# Designing a minibinder for a STAS/SEC14 domain-containing protein

Our target is a STAS/SEC14 domain-containing protein from Planococcaceae.

Target sequence: MLSFIPSQDSTTIAFELNGTATKEDLLKLEQAIGEQFSDDQQFNAFAVMQKIEVPTIKALIEESKIDMKYGNQYNKLAVIGEKKLLETITKLSNVMPGVKARYFEIDEAEQAWNWIKNKQFE

Starting binder: DPYDFGIDPAAVAAAGGGAGMALFRFLLWIELYRQKNGGKFDDKLERDSRAFAKFFKEAVRKAQ

The two are predicted to dock like this:
């Protein structure tokens, strides 16, 4: 279930994923990105991930198609979630050239916004 | 692991940041599955990972 969060920054799309993203959730996200950002504009993502379920392989493929479409526009990705994701996100940071990704715990949302808004980290 | 599935890091880099994000999502998905499955890399995960890798390698090739 994907829900939008009020964004603290006009260049950042903010949302919460609770459980699994449906096809309708992914279309909703894609539409919001297209409405808010032009095709040549980079943007950040603030993604709260709670009670995450493992997607089916079919869902993973569909999510990856969205990544392939918009991934050149990503600048910073803040992932807010439970501590068990930290090792994976740290290990994966070197596979996303041009994208800065950081992990934050659930109670660190303010720190995530501070990181996104701090131009020194761009 | 992207190198265990025949994923070429140079091809991912050449395809652009979208390919990197998709690869990130795939590796995160593997870890989420493992965490739910007691840390195990079982036969189902292997089959599903290879199916994704086949799709992903073709998508990277087409993006070039």

All the structures and binding effects we discuss come from computation, not from measurement.

## 1. A22R

We begin with A22R, in the binder's second helix, and it ranks far worse than the start. Ala22 sits against the target's Ser64, and with arginine there, the binder can no longer be placed reliably on the target. The likely reason is space: a spot that suits a methyl group may not hold a long, charged side chain. The start remains our working design.

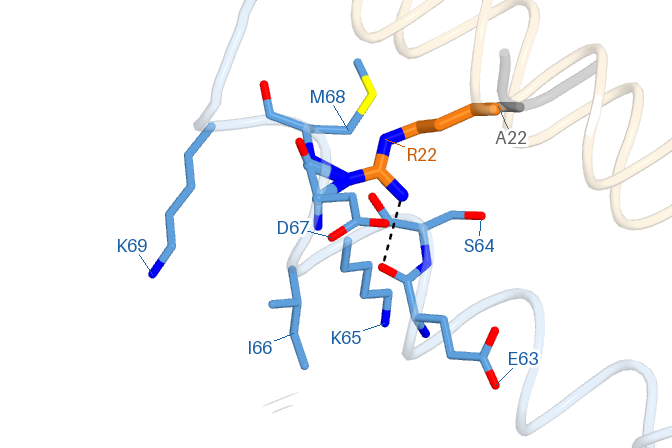
A22R near the target's Ser64, Asp67 and Met68, with the old side chain in gray, the new one in orange and target residues in blue. Here and below, any dashes link polar atoms that lie close in one sampled model; the text counts only contacts that most of the models share.

## 2. L27Y/L32V/F55Y

With L27Y/L32V/F55Y, spanning the second and third helices, predicted binding is about the same. Tyr27 keeps the contact with the target's Leu92, and Val32 settles against target Ile52. Tyr55 stays on target Ile61 and hydrogen-bonds to Ser64, but leaves Lys65. These small exchanges may offset one another, and we carry none forward.

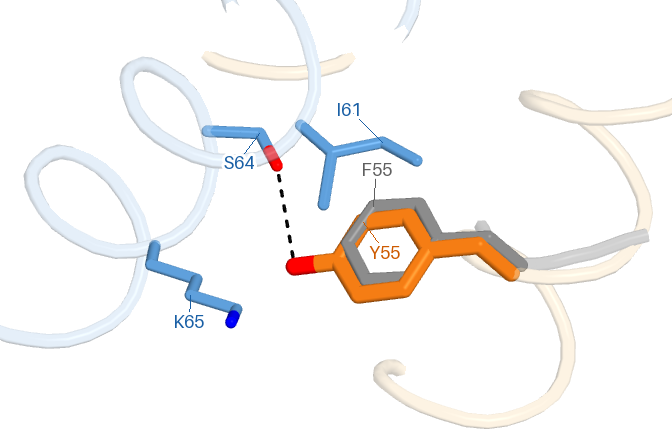
F55Y beside the target's Ile61, Ser64 and Lys65.

## 3. Q35E

Now take Q35E, in the second helix, which leaves the ranking essentially unchanged. Gln35 rests against the target's Lys84, so you might expect glutamate to form a salt bridge. None appears, and Glu35 only grazes target Leu85. A nearby opposite charge does not guarantee a pairing, and we keep glutamine.

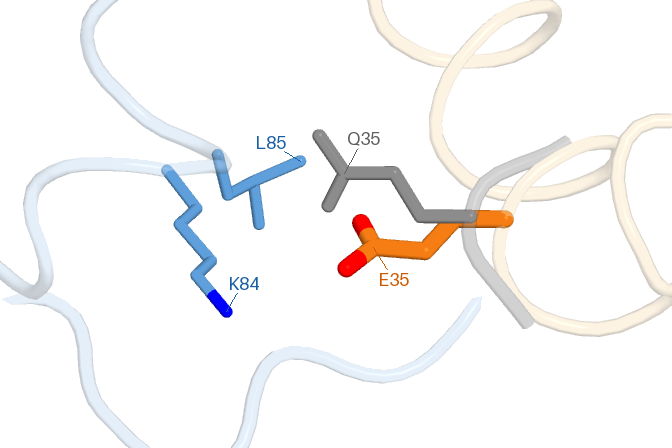
Q35E with the target's Lys84 and Leu85.

## 4. G20Q

G20Q, early in the second helix, is predicted to strengthen binding. Glycine has no side chain and scarcely reaches the target loop at Val95 and Met96, whereas glutamine extends to Pro97 in that loop. Elsewhere, the binder's Leu28 gains contacts with target Ile89 and Leu92. Filling unused space beside the loop plausibly helps, and this candidate becomes the working design.

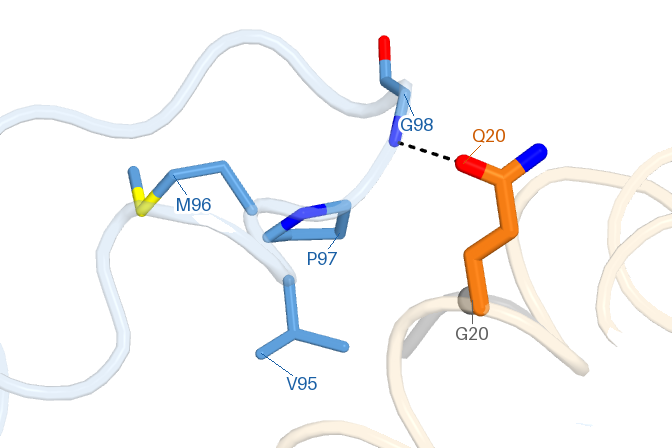
G20Q alongside target residues Val95 through Gly98.

## 5. G17W/W29F/K36L

The modelled interface deteriorates with G17W/W29F/K36L, all in the second helix. Trp17 finds new partners, including the target's Tyr74 and Val99. But Phe29 lacks tryptophan's ring NH, so it loses the hydrogen bond to the backbone of target Pro55, along with the contact to Ile57. Leu36 draws back from target Val54. The losses at position 29 are a reasonable suspect, although we cannot separate the mutations. We drop all three.

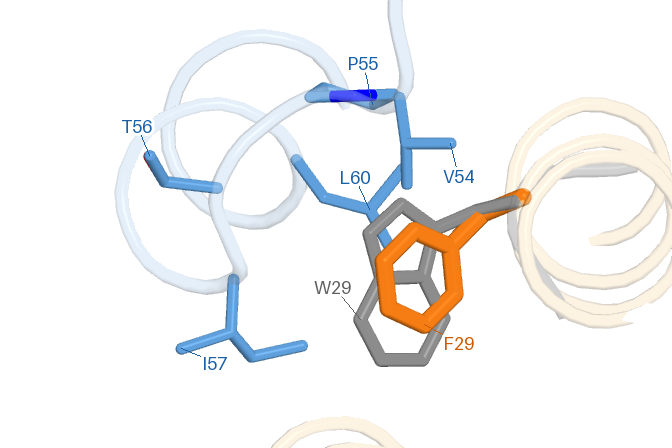
W29F among the target's Val54, Pro55, Ile57 and Leu60.

## 6. M21Q/L28Y/Y33E

Our next candidate, M21Q/L28Y/Y33E, is expected to be a much weaker binder. Along the second helix, Gln21 shifts from the target's Asp67 to Tyr74 and Leu77. Tyr28 exchanges target Thr88 and Leu92 for Leu86, and Glu33 puts a charge against target Val54. Each mutation brings a more polar group to a hydrophobic surface, which may explain the combined cost. The working design stays.

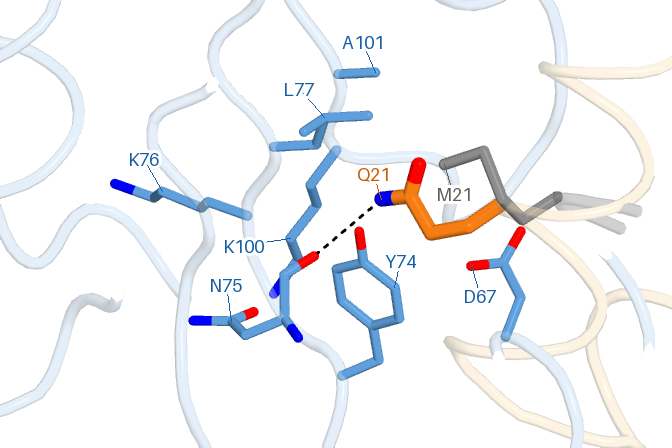
M21Q with the target's Asp67, Tyr74 and Leu77.

## 7. Q20L/F24L/E58D

Q20L/F24L/E58D ranks worse than the working design. Leu20 touches the target's Met96 instead of Pro97, while Leu24 keeps target Leu92 but trades Ile89 for Met96. Position 58, in the third helix, has no lasting contact with the target either way. That points toward a poorer fit at 20 or 24, without telling us which, and we set the candidate aside.

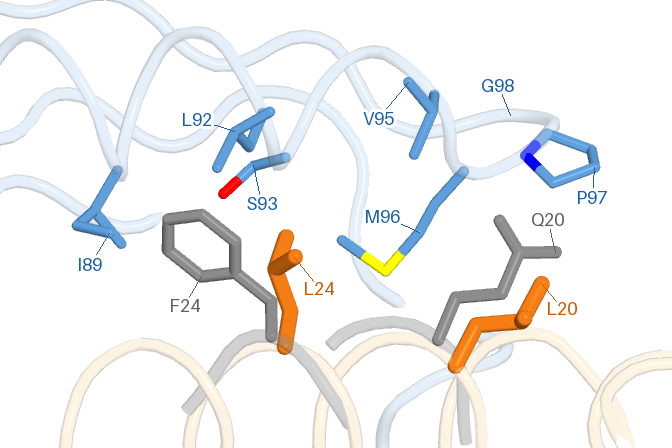
F24L and Q20L near the target's Ile89, Leu92, Met96 and Pro97.

## 8. R25E/K36Q/F52I

Consider R25E/K36Q/F52I, which is predicted to weaken binding. Arg25, in the second helix, forms salt bridges with the target's Glu63 and Asp67, and glutamate puts a negative charge beside both. In the third helix, Ile52 loses the reach that phenylalanine has to target Ile61 and Ser64. Gln36 adds a contact with target Glu53, but repulsion and lost packing probably outweigh it. We keep none of these.

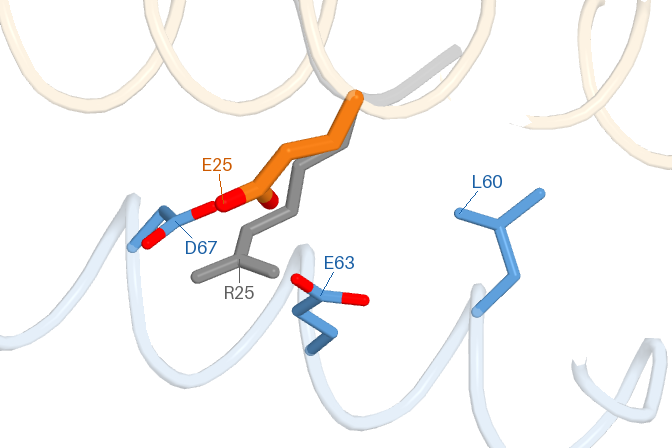
R25E facing the target's Leu60, Glu63 and Asp67.

## 9. L27K

With L27K, midway along the second helix, the modelled interface improves. Leu27 lies against the target's Leu92 and Val95, while Lys27 only brushes Leu92, and the binder's Phe24 loses touch with target Ile89. So the contacts do not explain the gain. Lys27 joins Gln20 in the working design.

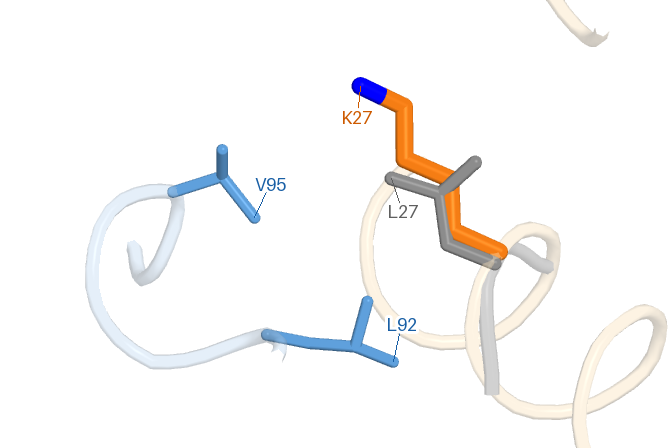
L27K beside the target's Leu92 and Val95.

## 10. E31N

One turn further along, E31N ranks worse. Glu31 leans on the target's Thr88, whereas Asn31 hydrogen-bonds to target Lys91 and touches Leu92. Other contacts appear too, but the binder's Gln20 separates from target Pro97. That loss may matter, though the cause is unclear. A new hydrogen bond need not improve a design, and Glu31 stays.

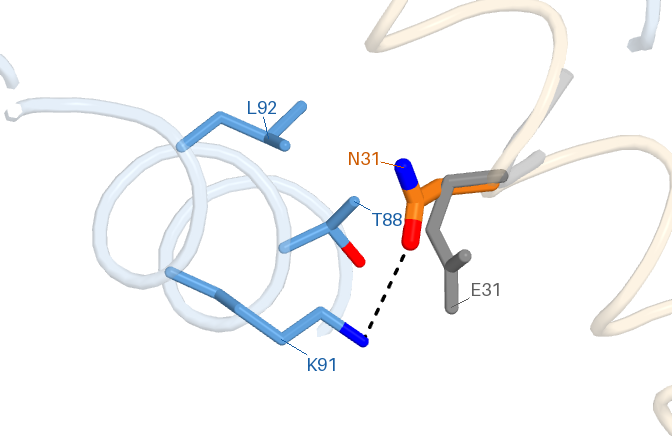
E31N with the target's Thr88, Lys91 and Leu92.

## 11. F24H

F24H, also in the second helix, is expected to give a weaker binder. Phe24 nestles against the target's Leu92 and Met96. Histidine keeps Met96 and hydrogen-bonds to target Tyr103, but gives up Leu92. This patch seems to prefer a larger, nonpolar ring, so we retain phenylalanine.

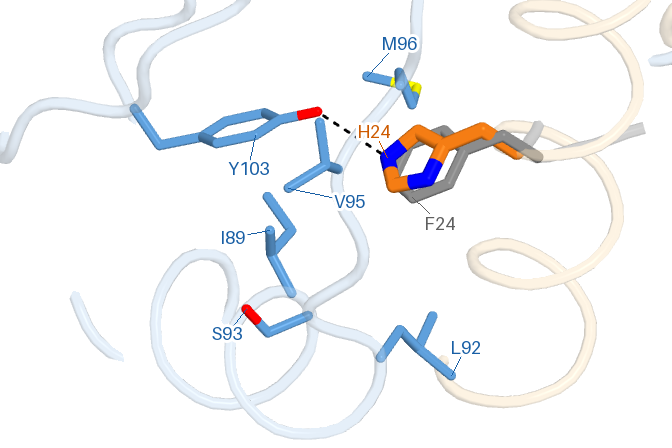
F24H among the target's Leu92, Met96 and Tyr103.

## 12. R25T/K36Y/F55R

For R25T/K36Y/F55R, the modelled interface deteriorates sharply. Thr25 hydrogen-bonds to the target's Asp67, but the salt bridges to Glu63 and Asp67 are gone. Arg55 replaces an aromatic ring with a positive charge close to target Lys65. Tyr36 does gain a hydrogen bond to the backbone of target Ile52, apparently too little to offset the poorer charge matching. The working design is unchanged.

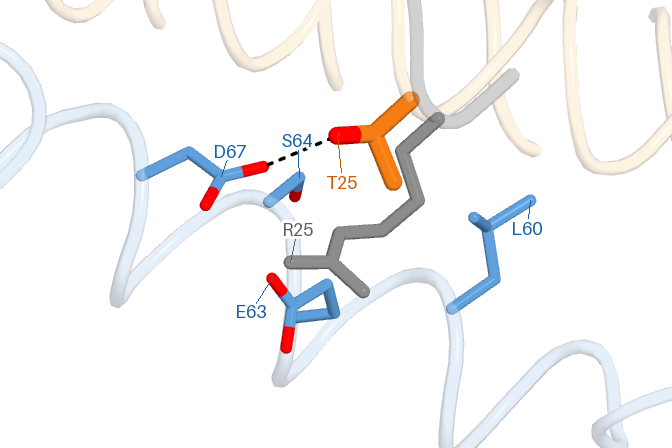
R25T near the target's Leu60, Glu63 and Asp67.

## 13. G17I/F55W/V60I

Now we have G17I/F55W/V60I, which is expected to be a stronger binder. Early in the second helix, Gly17 makes a backbone hydrogen bond to the target's Asn72, while Ile17 rests on target Gly71 instead. In the third helix, Trp55 lays a larger ring over the same target residues, Ile61, Ser64 and Lys65. Ile60, like valine, hardly reaches target Met68.

Meanwhile, the binder's Gln20 gains a hydrogen bond to the backbone of target Gly98, and Phe24 recovers target Ile89. The fit appears snugger, but no single mutation can take the credit. All three enter the working design.

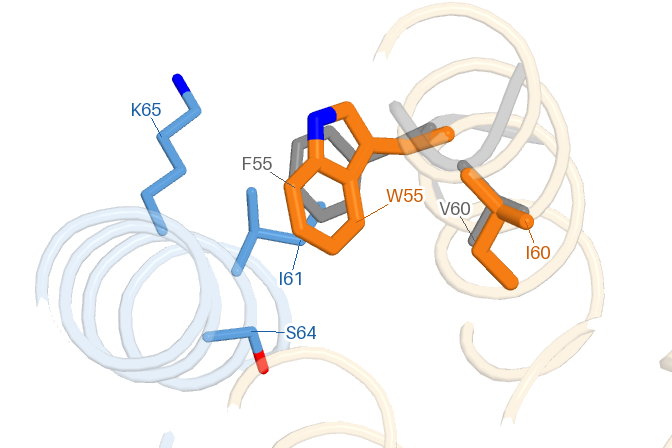
F55W and V60I, shown with the target's Ile61, Ser64 and Lys65.

## 14. R25I/F26W/K27I

R25I/F26W/K27I changes consecutive residues in the second helix and ranks worse. Ile25 keeps the target's Leu60 but cannot form salt bridges with Glu63 and Asp67. Position 26 stays marginal with either ring. Ile27 touches target Leu92 and Val95, as Lys27 now does in the working design. The missing arginine is a likely cause, although removing the lysine may contribute. We pass over this candidate.

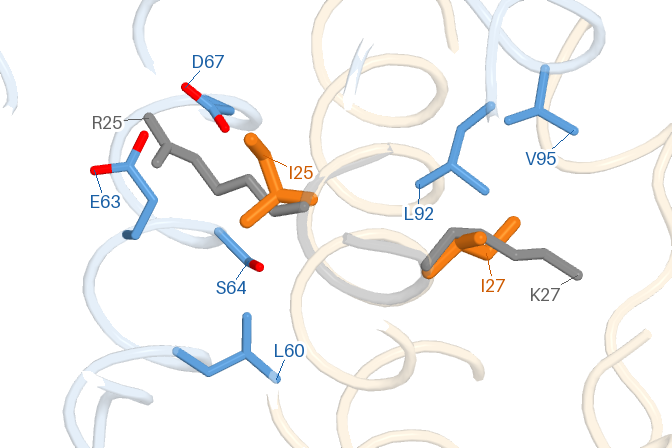
R25I and K27I with the target's Glu63, Asp67, Leu92 and Val95.

## 15. M21R

What about M21R, in the same helix? It is predicted to weaken binding. Met21 lies against the target's Asp67, Tyr74 and Pro97. Arginine trades Pro97 for target Leu77 and forms no salt bridge with Asp67, while the binder's Gln20 loses its hydrogen bond to target Gly98. An unpaired charge is probably costly in this partly hydrophobic site, and we keep methionine.

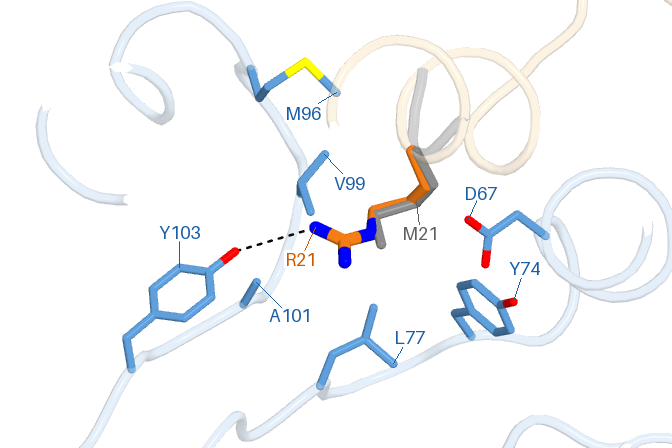
M21R among the target's Asp67, Tyr74 and Leu77.

## 16. F52K

In the third helix, F52K ranks far worse. Phe52 covers the target's Ile57, Leu60, Ile61 and Ser64. Lysine still touches those hydrophobic residues and even hydrogen-bonds to Ser64, though the binder's Asp48 loses target Ile57. Notice how similar the partners are: the penalty likely comes from replacing a broad ring with a thin, charged chain on a greasy surface. Phe52 stays.

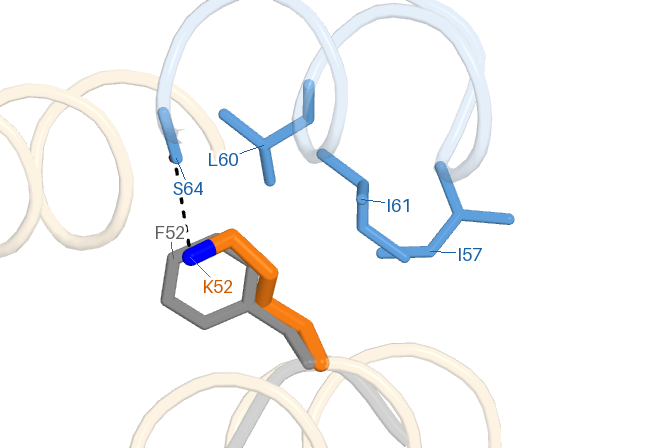
F52K against the target's Ile57, Leu60, Ile61 and Ser64.

## 17. G18Y

G18Y, early in the second helix, is predicted to weaken binding greatly. Gly18 only skims the target's Asp67, Met68 and Gly71. Tyrosine engages Met68, but its binder neighbors pay: Ile17 leaves target Gly71, Gln20 loses its bond to target Gly98, and Met21 leaves target Pro97. The ring may wedge this end of the helix away, so we keep glycine.

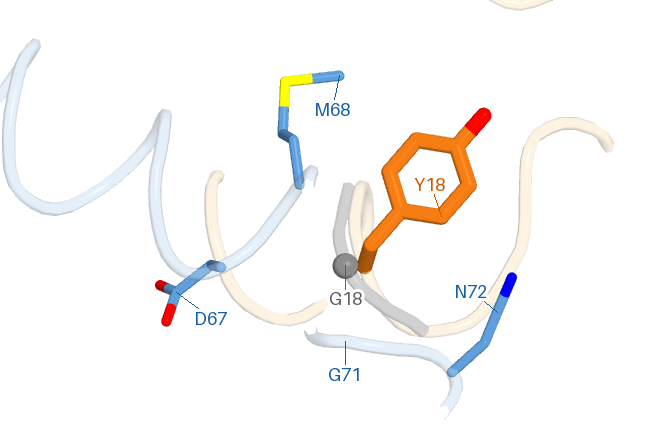
G18Y near the target's Asp67, Met68, Gly71 and Asn72.

## 18. I17M/K27R/A63Q

I17M/K27R/A63Q ranks about level with the working design. Met17 keeps the target's Gly71 and adds Gly98 and Val99. Arg27 preserves the positive charge and the contact with target Leu92, but loses Val95. Gln63, late in the third helix, meets target Met68, as do several neighbors. Extra contacts bring no clear predicted benefit here, and we leave these mutations behind.

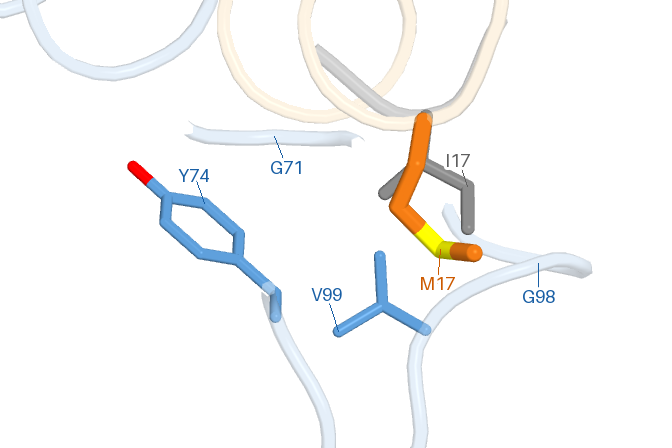
I17M with the target's Gly71, Tyr74, Gly98 and Val99.

## What this target wants from a binder

The best design overall is candidate 13, which carries G17I/G20Q/L27K/F55W/V60I and ranks far better than the start.

Final binder: DPYDFGIDPAAVAAAGIGAQMALFRFKLWIELYRQKNGGKFDDKLERDSRAFAKWFKEAIRKAQ

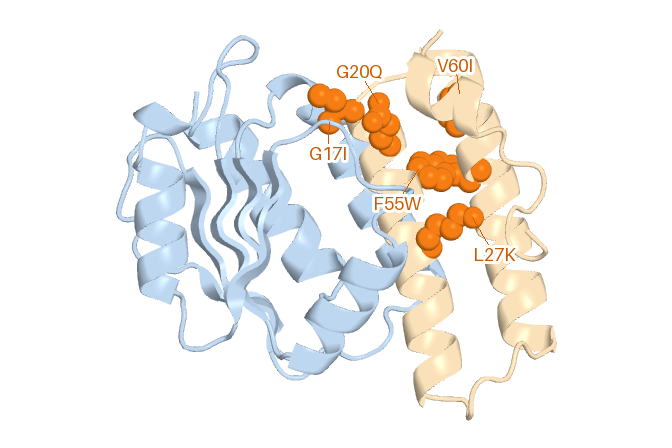
The final complex, with the target in pale blue, the binder in pale orange and side chains that differ from the start as orange spheres.

The predictions favor a largely hydrophobic face built from the binder's second and third helices. Trp29, Phe52 and Trp55 spread aromatic rings over the target's surface around Ile57, Leu60 and Ile61, with Trp29 also bonding to the backbone of target Pro55. The binder's Phe24 and Leu28 cover target Ile89 and Leu92, while uncharged Met21 lies by target Tyr74. Single mutations support the choices at 21, 24 and 52; the evidence at 28, 29 and 55 comes only from combinations.

Around that face, the models favor Gln20 reaching the target loop at Pro97 and Gly98, and lysine over leucine at 27, for reasons that remain unclear. They also favor positive Arg25 opposite target Glu63 and Asp67: every candidate lacking it ranks worse, though each carries other mutations. Ile17 and Ile60 are favored only as a package with Trp55.

What the predictions disfavor is bulk at binder positions 18 and 22, charge at 21 or 52, a polar ring at 24, and probably like charges facing each other at 25 or 55. They reward side chains that suit the space and chemistry in front of them, and an extra contact or hydrogen bond does not reliably make up for a mismatch.